Interviewer: The target is small ribosomal subunit protein uS17 from a Candidatus Helarchaeota archaeon: MVRDIGFEVEAPRKECDDPHCPFHGTLPLRGRIFNGIVIRQRMSDACVVRRDFLRYIPKYNRYERQHSNINCHVSPCIEISAGDAVKIAECRPISKTISFAVVELIESE

The starting nanobody, numbered sequentially along its chain, is: QVQLVESGGGLVQAGGSLRLSCAASESGYVILYMGWFRQAPGPEREFVATIFMDDGEAYYRNSVKGRFTISRDNAKNTVYLQMNNMKPEDTAVYYCAANAVNRDYPYRDEMYWGQGTQVTVSS

Here is the predicted structure of the unmutated complex.
């Protein structure tokens, strides 16, 4: 029942019926994968993930810390709460504001 | 390369306090955020607290809100976890974690973990 999503992540053990689940539904994933921190859960199937990074600033020829808040789909098979470290992957737009999906909780290894 | 060294663990009576430290040593990296996880016997490792090095925004597990405070010292790449009013359920190995990016190749960040420090709360 679990799809191969094309990324090296641990599939969730819990099953779900979400058509937008990368593992149990049909949502194709491609392109960019990022690490981030869940800062807010909006509904049962969406959250906001903060991604921090370095941005090159051409005017000053230097990098500086920046961040973006990314609206993400989260399927019921992945339980998240504020503060969780996650991987998110780009997908086709699910809605006007959602084009990323949570694919993994980041664990120590 | 990022290395994390935890300190400050030990034995404390219930209601007491401990302060954990995690110093990151790095060569050619920038730390984006740091945090603490803990693992008791049996259960999986659980989130405790995270702080962003950019602006100091912090997030906590609900069960520790109001008792634990995470803080940072950007100049030393160090974070602290002040744990007050400790309870026996706080007993665990506490792991420091950091998300960092190579300054020369700042397009891909990675997570780094410490070796852990034991915290034991006796009743």
């Amino acid at each position: 029942m679990v799809r191969d999503i094309g990324f090296e992540v641990e599939a969730p053990r819990k099953e779900c019926d979400d058509p937008h689940c990368p593992f149990h539904g049909t949502l194709p994933l491609r392109g960019r994968i990022f690490n981030g921190i869940v800062i807010r859960q909006r509904m049962s199937d969406a959250c906001v993930v903060r991604r921090d990074f370095l941005r090159y600033i051409p005017k000053y020829n230097r990098y500086e810390r920046q961040h973006s808040n990314i609206n993400c789909h989260v399927s019921p098979c992945i339980e998240i709460s504020a503060g969780d470290a996650v991987k998110i992957a780009e997908c086709r737009p699910i809605s006007k504001t959602i084009s990323f999906a949570v694919v993994e909780l980041i664990e120590s290894e | 390369q990022v290395q994390l060294v935890e300190s400050g663990g030990g034995l404390v009576q219930a209601g007491g306090s401990l302060r954990l430290s995690c110093a990151a040593s790095e060569s050619g990296y920038v730390i984006l955020y740091m945090g603490w996880f803990r693992q008791a016997p049996g259960p999986e490792r659980e989130f405790v607290a995270t702080i962003f090095m950019d602006d100091g925004e912090a997030y906590y597990r609900n069960s520790v809100k109001g008792r634990f405070t995470i803080s940072r010292d950007n100049a030393k790449n160090t974070v602290y976890l002040q744990m007050n009013n400790m309870k026996p359920e706080d007993t665990a190995v506490y792991y420091c974690a950091a998300n960092a990016v190579n300054r020369d190749y700042p397009y891909r960040d990675e997570m780094y973990w410490g070796q852990g420090t034991q915290v034991t709360v006796s009743s």

Designer: All structures here are models, so every effect on binding is a prediction rather than a measurement.

Interviewer: The first trial is V30→N/F52→D/D55→W. What happens?

Designer: It is computed to be strongly unfavorable, with no reliable docking. In the starting design, CDR1's V30 rests on target L54. In CDR2, F52 covers target I37, R50 and D52, while D55 forms a salt bridge with R50. Placing an acid near target D52 may hurt, but the swaps cannot be separated.

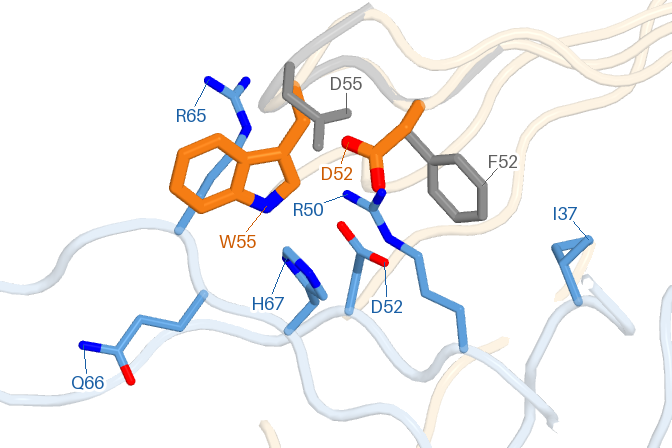
D55→W and F52→D overlaid on the earlier pose near target I37, R50 and D52, with old side chains gray, new ones orange and target residues blue. In every panel, a dashed line is a polar contact in that particular model; the text goes by what most predictions agree on, which may be fewer bonds.

Interviewer: What about F52→V alone?

Designer: That is expected to be a weaker binder. Valine keeps target R50 but loses I37 and D52. Although binder Y59 picks up I37, the small side chain apparently cannot replace the broad ring.

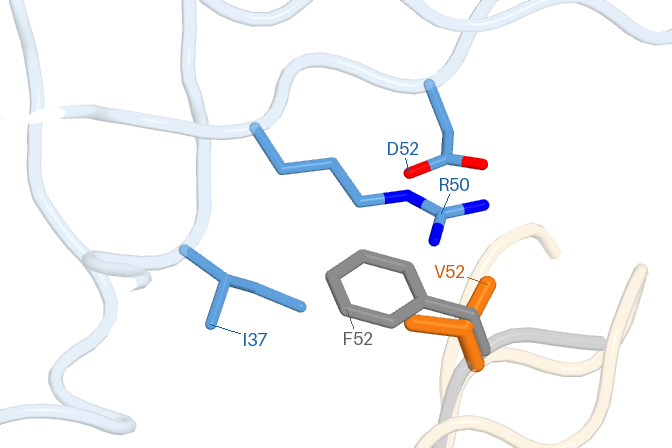
F52→V beside target I37, R50 and D52.

Interviewer: And N99→D in CDR3?

Designer: The calculation disfavors it. Asparagine only grazes target N35, whereas aspartate hydrogen-bonds to it. However, binder D109 loses a hydrogen bond to N35, so the two acids may be competing for one partner.

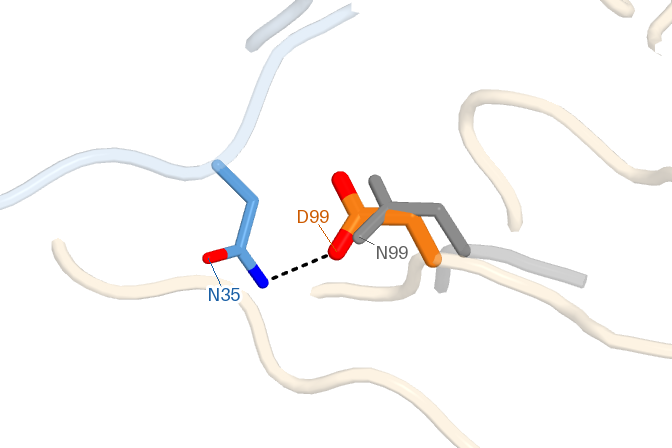
N99→D beside target N35.

Interviewer: How does Y33→W in CDR1 fare?

Designer: It is predicted to be helpful, and becomes the reference. Tyrosine lies against target I37, and tryptophan reaches A85 as well, probably covering more of this nonpolar strand surface. Binder D109 and M111 also gain contacts with target N35, and framework W113 with E109.

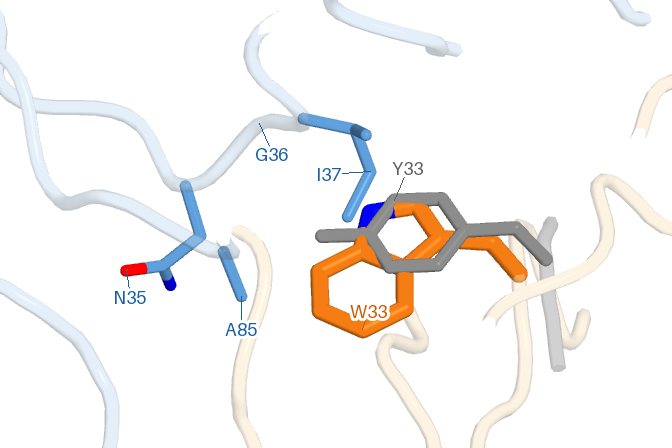
Y33→W beside target I37 and A85.

Interviewer: Next is F52→I/Y59→M/D109→L.

Designer: This is far inferior by the score, and the model finds no convincing placement. It removes the F52 ring, the CDR2 tyrosine lying on target I39 and G83, and the CDR3 side chain that hydrogen-bonds to target N35. Any of these losses could matter.

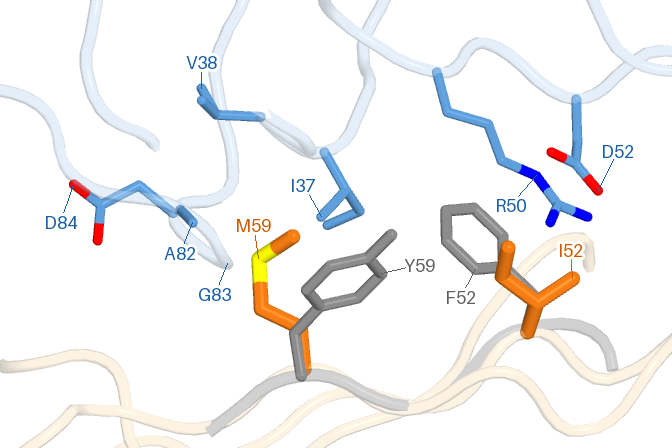
Y59→M and F52→I overlaid on the earlier pose near target I37, R50 and G83.

Interviewer: Suppose only Y59→R is made?

Designer: The swap is computed to be unfavorable. Arginine keeps target I39 and hydrogen-bonds to its backbone, but leaves G83. Binder T50 also loses target I37, and M111 loses N35. A flat ring seems to suit this patch better than a flexible, charged chain.

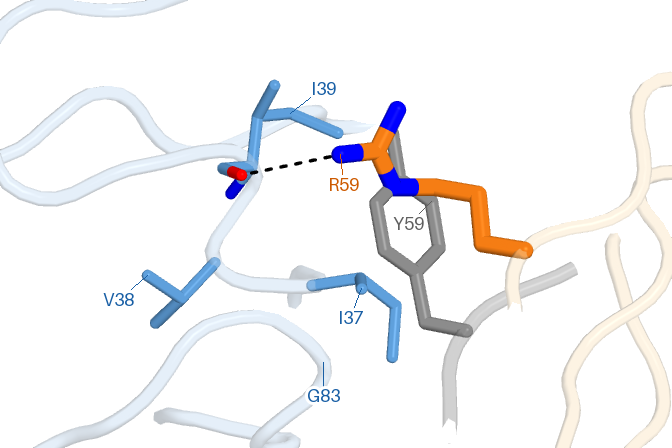
Y59→R beside target I39 and G83.

Interviewer: What does D55→L/D109→N/M111→P do?

Designer: A much weaker binder is expected. Leucine gives up the salt bridge to target R50, though binder D54 gains one. Asparagine retains only a backbone hydrogen bond to target N35, and proline hardly reaches N35 and I106, which CDR3's methionine rested against. The loosened CDR3 contacts are a plausible cause, though no swap is isolated.

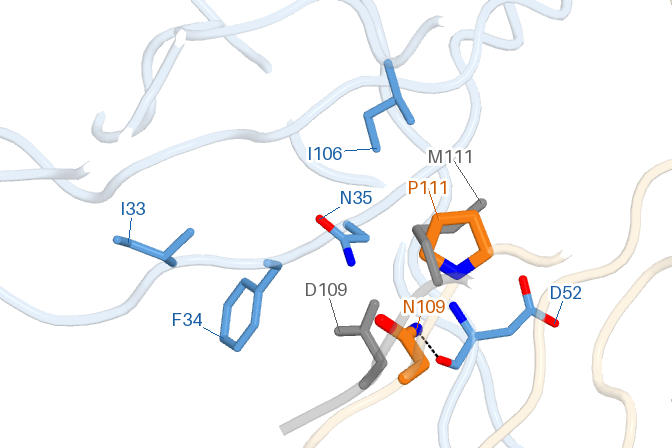
D109→N and M111→P beside target N35 and I106.

Interviewer: And Y59→W?

Designer: It is predicted to be harmless but no improvement, so the reference keeps tyrosine. Tryptophan retains target I39 and G83 and adds I37 and A82. Either ring appears adequate, and the wider coverage brings no evident benefit.

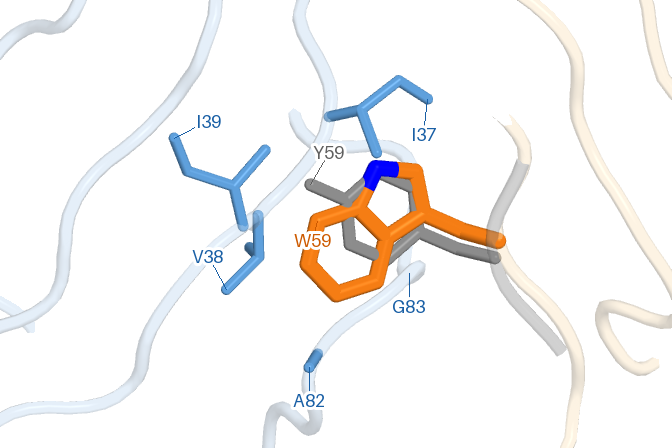
Y59→W beside target I37, I39, A82 and G83.

Interviewer: What comes of L32→A in CDR1?

Designer: It is inferior by the score. Leucine touches target D52 and F53, while alanine reaches only D52. CDR3 contacts also rearrange, with binder P106 leaving target L54 and Y63. Leucine's bulk may help seat both loops.

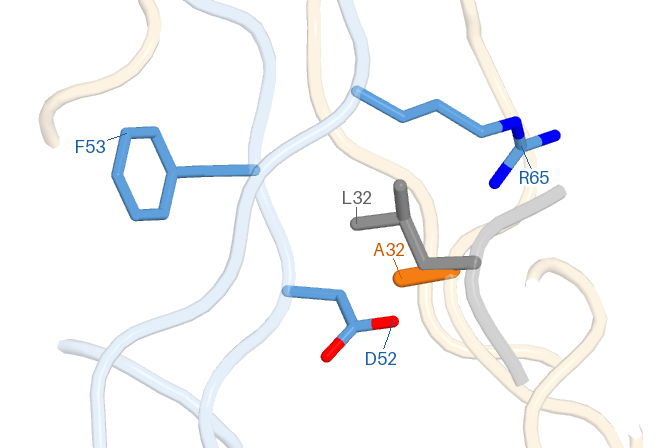
L32→A beside target D52 and F53.

Interviewer: Now W33→F/E57→T/D109→S.

Designer: The calculation is about indifferent, and the reference stays. Phenylalanine holds target I37 and A85 and adds G36. Threonine drops the salt bridge from CDR2's E57 to target R50, while serine still hydrogen-bonds to N35. These substitutes seem tolerated, although gains and losses could be cancelling.

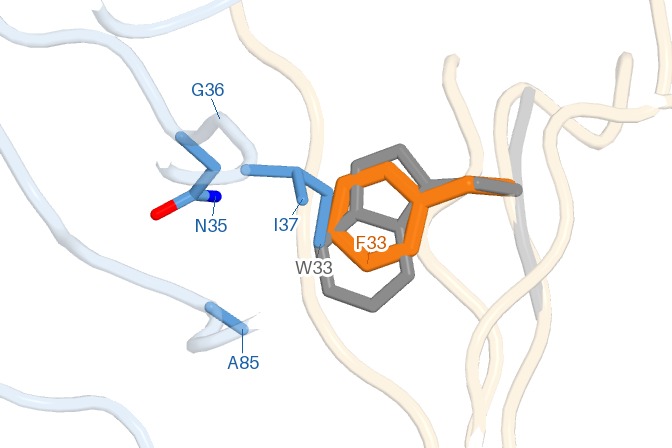
W33→F beside target G36, I37 and A85.

Interviewer: How about N99→Q/V101→L/P106→D, all in CDR3?

Designer: Together they are predicted to be very harmful. Glutamine skims target N35 as asparagine did, and leucine keeps valine's contact with L54. Aspartate, however, abandons proline's contacts with target L54 and Y63. A charge facing that hydrophobic patch is my main suspect, though it is not tested alone.

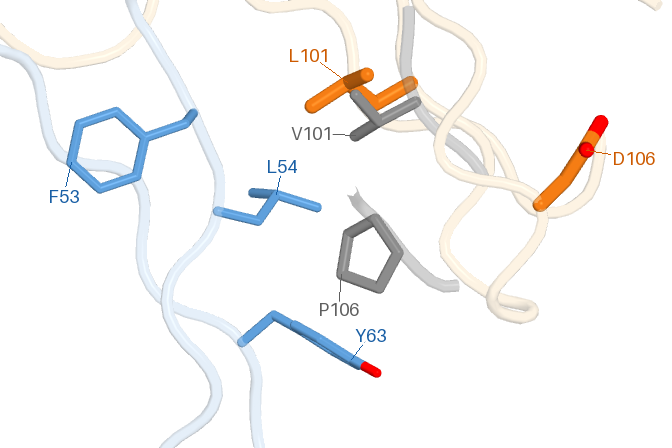
V101→L and P106→D beside target L54 and Y63.

Interviewer: What about G28→S/D55→S/R108→Y?

Designer: This is expected to be a stronger binder, and it becomes the reference. CDR1 position 28 has no lasting target contact either way, and S55 gives up the salt bridge to target R50. In CDR3, the previously unengaged arginine becomes a tyrosine lying against target R32. Framework F37, E44 and F47 gain target E107, R13 and D84, respectively. Replacing a positive charge near R32 with a ring may help, but credit belongs to the set.

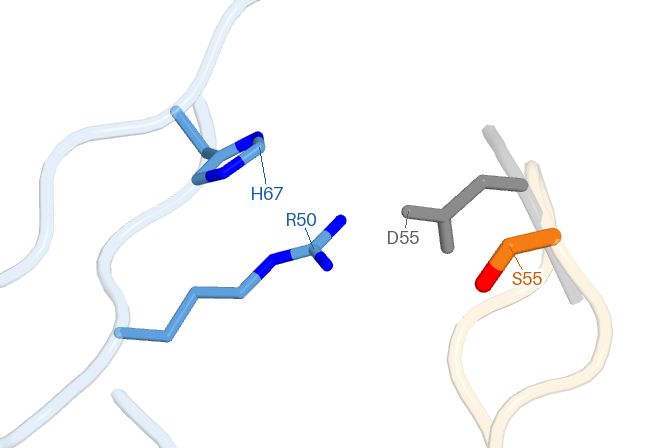
D55→S near target R50 and H67.

Interviewer: Then P106→W?

Designer: It is computed to be roughly neutral and is not kept. Tryptophan preserves target L54 and Y63, adds Y56 and hydrogen-bonds to Y63. Elsewhere, binder E44 loses target R13, and D109 sits less snugly on N35, perhaps offsetting those gains.

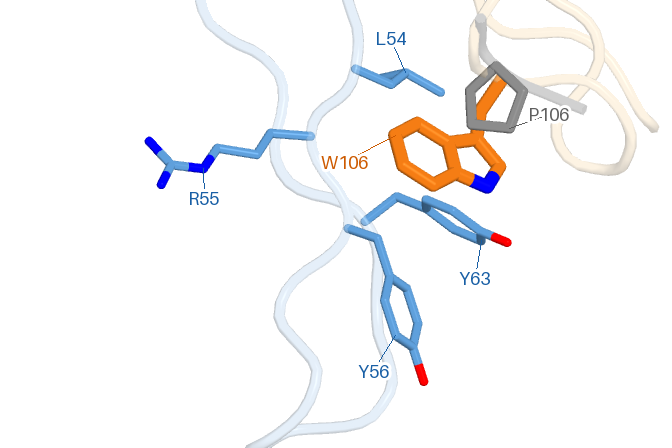
P106→W beside target L54, Y56 and Y63.

Interviewer: And D54→E/A58→T/Y107→D?

Designer: The combination is disfavored by the calculation. In the reference, CDR2's D54 forms salt bridges with target R50 and R65. The longer glutamate keeps only the R50 bridge and reaches Q66 and H67. Position 58 stays uninvolved, and CDR3 position 107 retains its backbone hydrogen bond to target R32. The lost bridge could matter, as could the framework's lost contacts with target R13, D84 and E107.

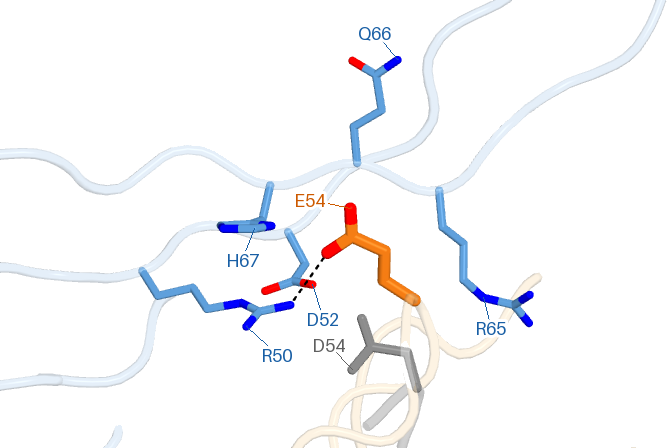
D54→E beside target R50, R65, Q66 and H67.

Interviewer: What happens with V30→W/D54→W/P106→W?

Designer: That set is markedly inferior by the score. W30 adds target Y63 to L54, and W106 adds Y56, but W54 forfeits both salt bridges and merely leans on target D52 and R65. Binder I31 also loses its backbone hydrogen bond to R65. Since P106→W alone is neutral, the trouble probably involves the other swaps or their combined bulk.

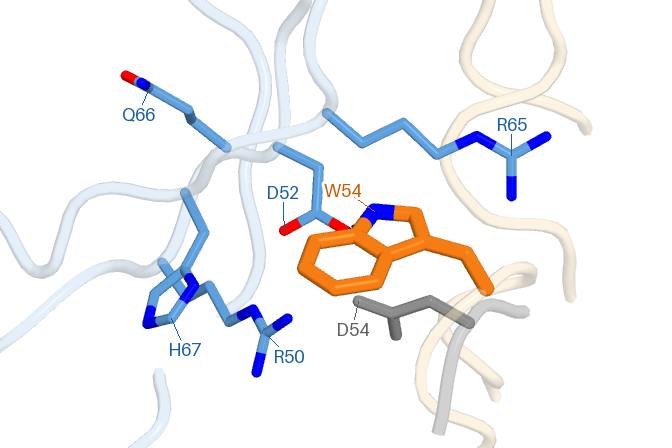
D54→W beside target R50, D52 and R65.

Interviewer: Consider V30→E/L32→D/F52→H.

Designer: It is computed to be highly unfavorable, leaving no trustworthy bound arrangement. In the reference, V30 meets target L54, L32 meets D52 and R65, and F52 spans I37, I39, R50 and D52. Making all three more polar probably undermines this packing, and an acid at binder position 32 may repel target D52.

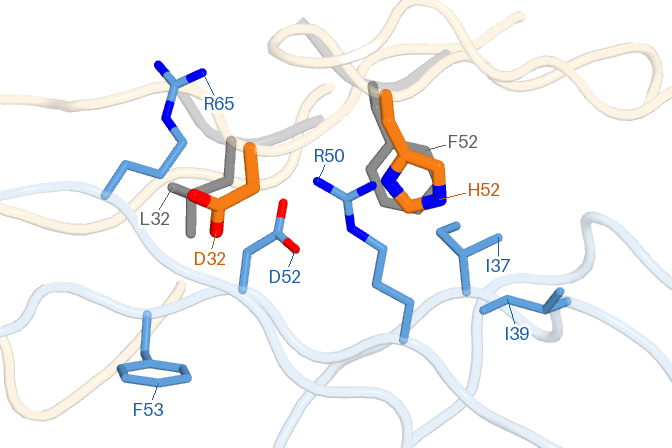
F52→H and L32→D near target I37, R50, D52 and R65.

Interviewer: And I31→L/E57→D/D109→F?

Designer: A far weaker binder is expected, and its position on the target is uncertain. CDR1's I31 bonds to target R65 through its backbone, and E57 only brushes R50. Phenylalanine cannot supply D109's side-chain hydrogen bond to target N35, which is a possible cause, though the other swaps may contribute.

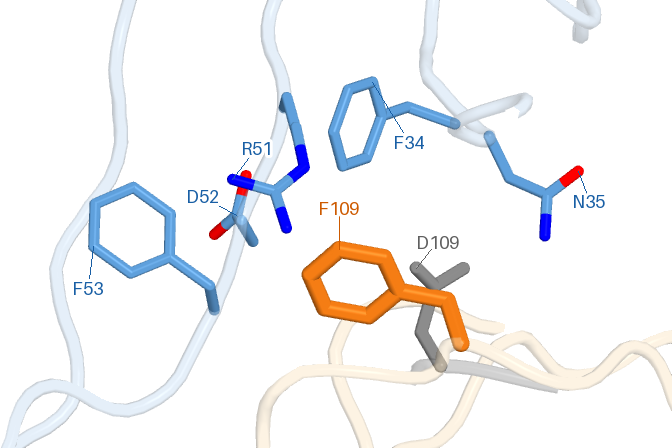
D109→F overlaid on the earlier pose near target F34 and N35.

Interviewer: Which design comes out best?

Designer: The one carrying Y33→W and G28→S/D55→S/R108→Y. It is predicted to bind far better than the start, with a confidently modeled interface: QVQLVESGGGLVQAGGSLRLSCAASESSYVILWMGWFRQAPGPEREFVATIFMDSGEAYYRNSVKGRFTISRDNAKNTVYLQMNNMKPEDTAVYYCAANAVNRDYPYYDEMYWGQGTQVTVSS

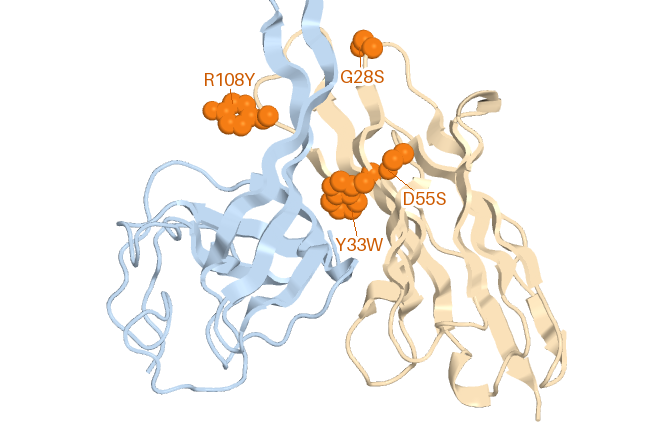
The final complex, with the target pale blue, the binder pale orange and side chains that differ from the start as orange spheres.

Interviewer: So what does this target want from a binder?

Designer: The predictions favor aromatic cover around target I37, I39 and A85: tryptophan at binder position 33, or perhaps phenylalanine, with phenylalanine at 52 and tyrosine or tryptophan at 59. They favor leucine at 32 and appear to prefer nonpolar residues at 30, 101 and 106 against target L54 and Y63.

For polar contacts, the models suggest aspartate at binder position 54, between target R50 and R65, and a small hydrogen-bonding side chain at 109 for target N35. Salt bridges from binder positions 55 and 57 look dispensable. Tyrosine at 108 against target R32 is supported only as part of a set, and framework R45 and W113 hold the target's C-terminal tail.

The predictions argue against shrinking binder residues 32 or 52, placing arginine at 59 or aspartate at 99, and, less certainly, putting charges against the hydrophobic patches. Extra contacts from a larger side chain do not by themselves improve predicted binding.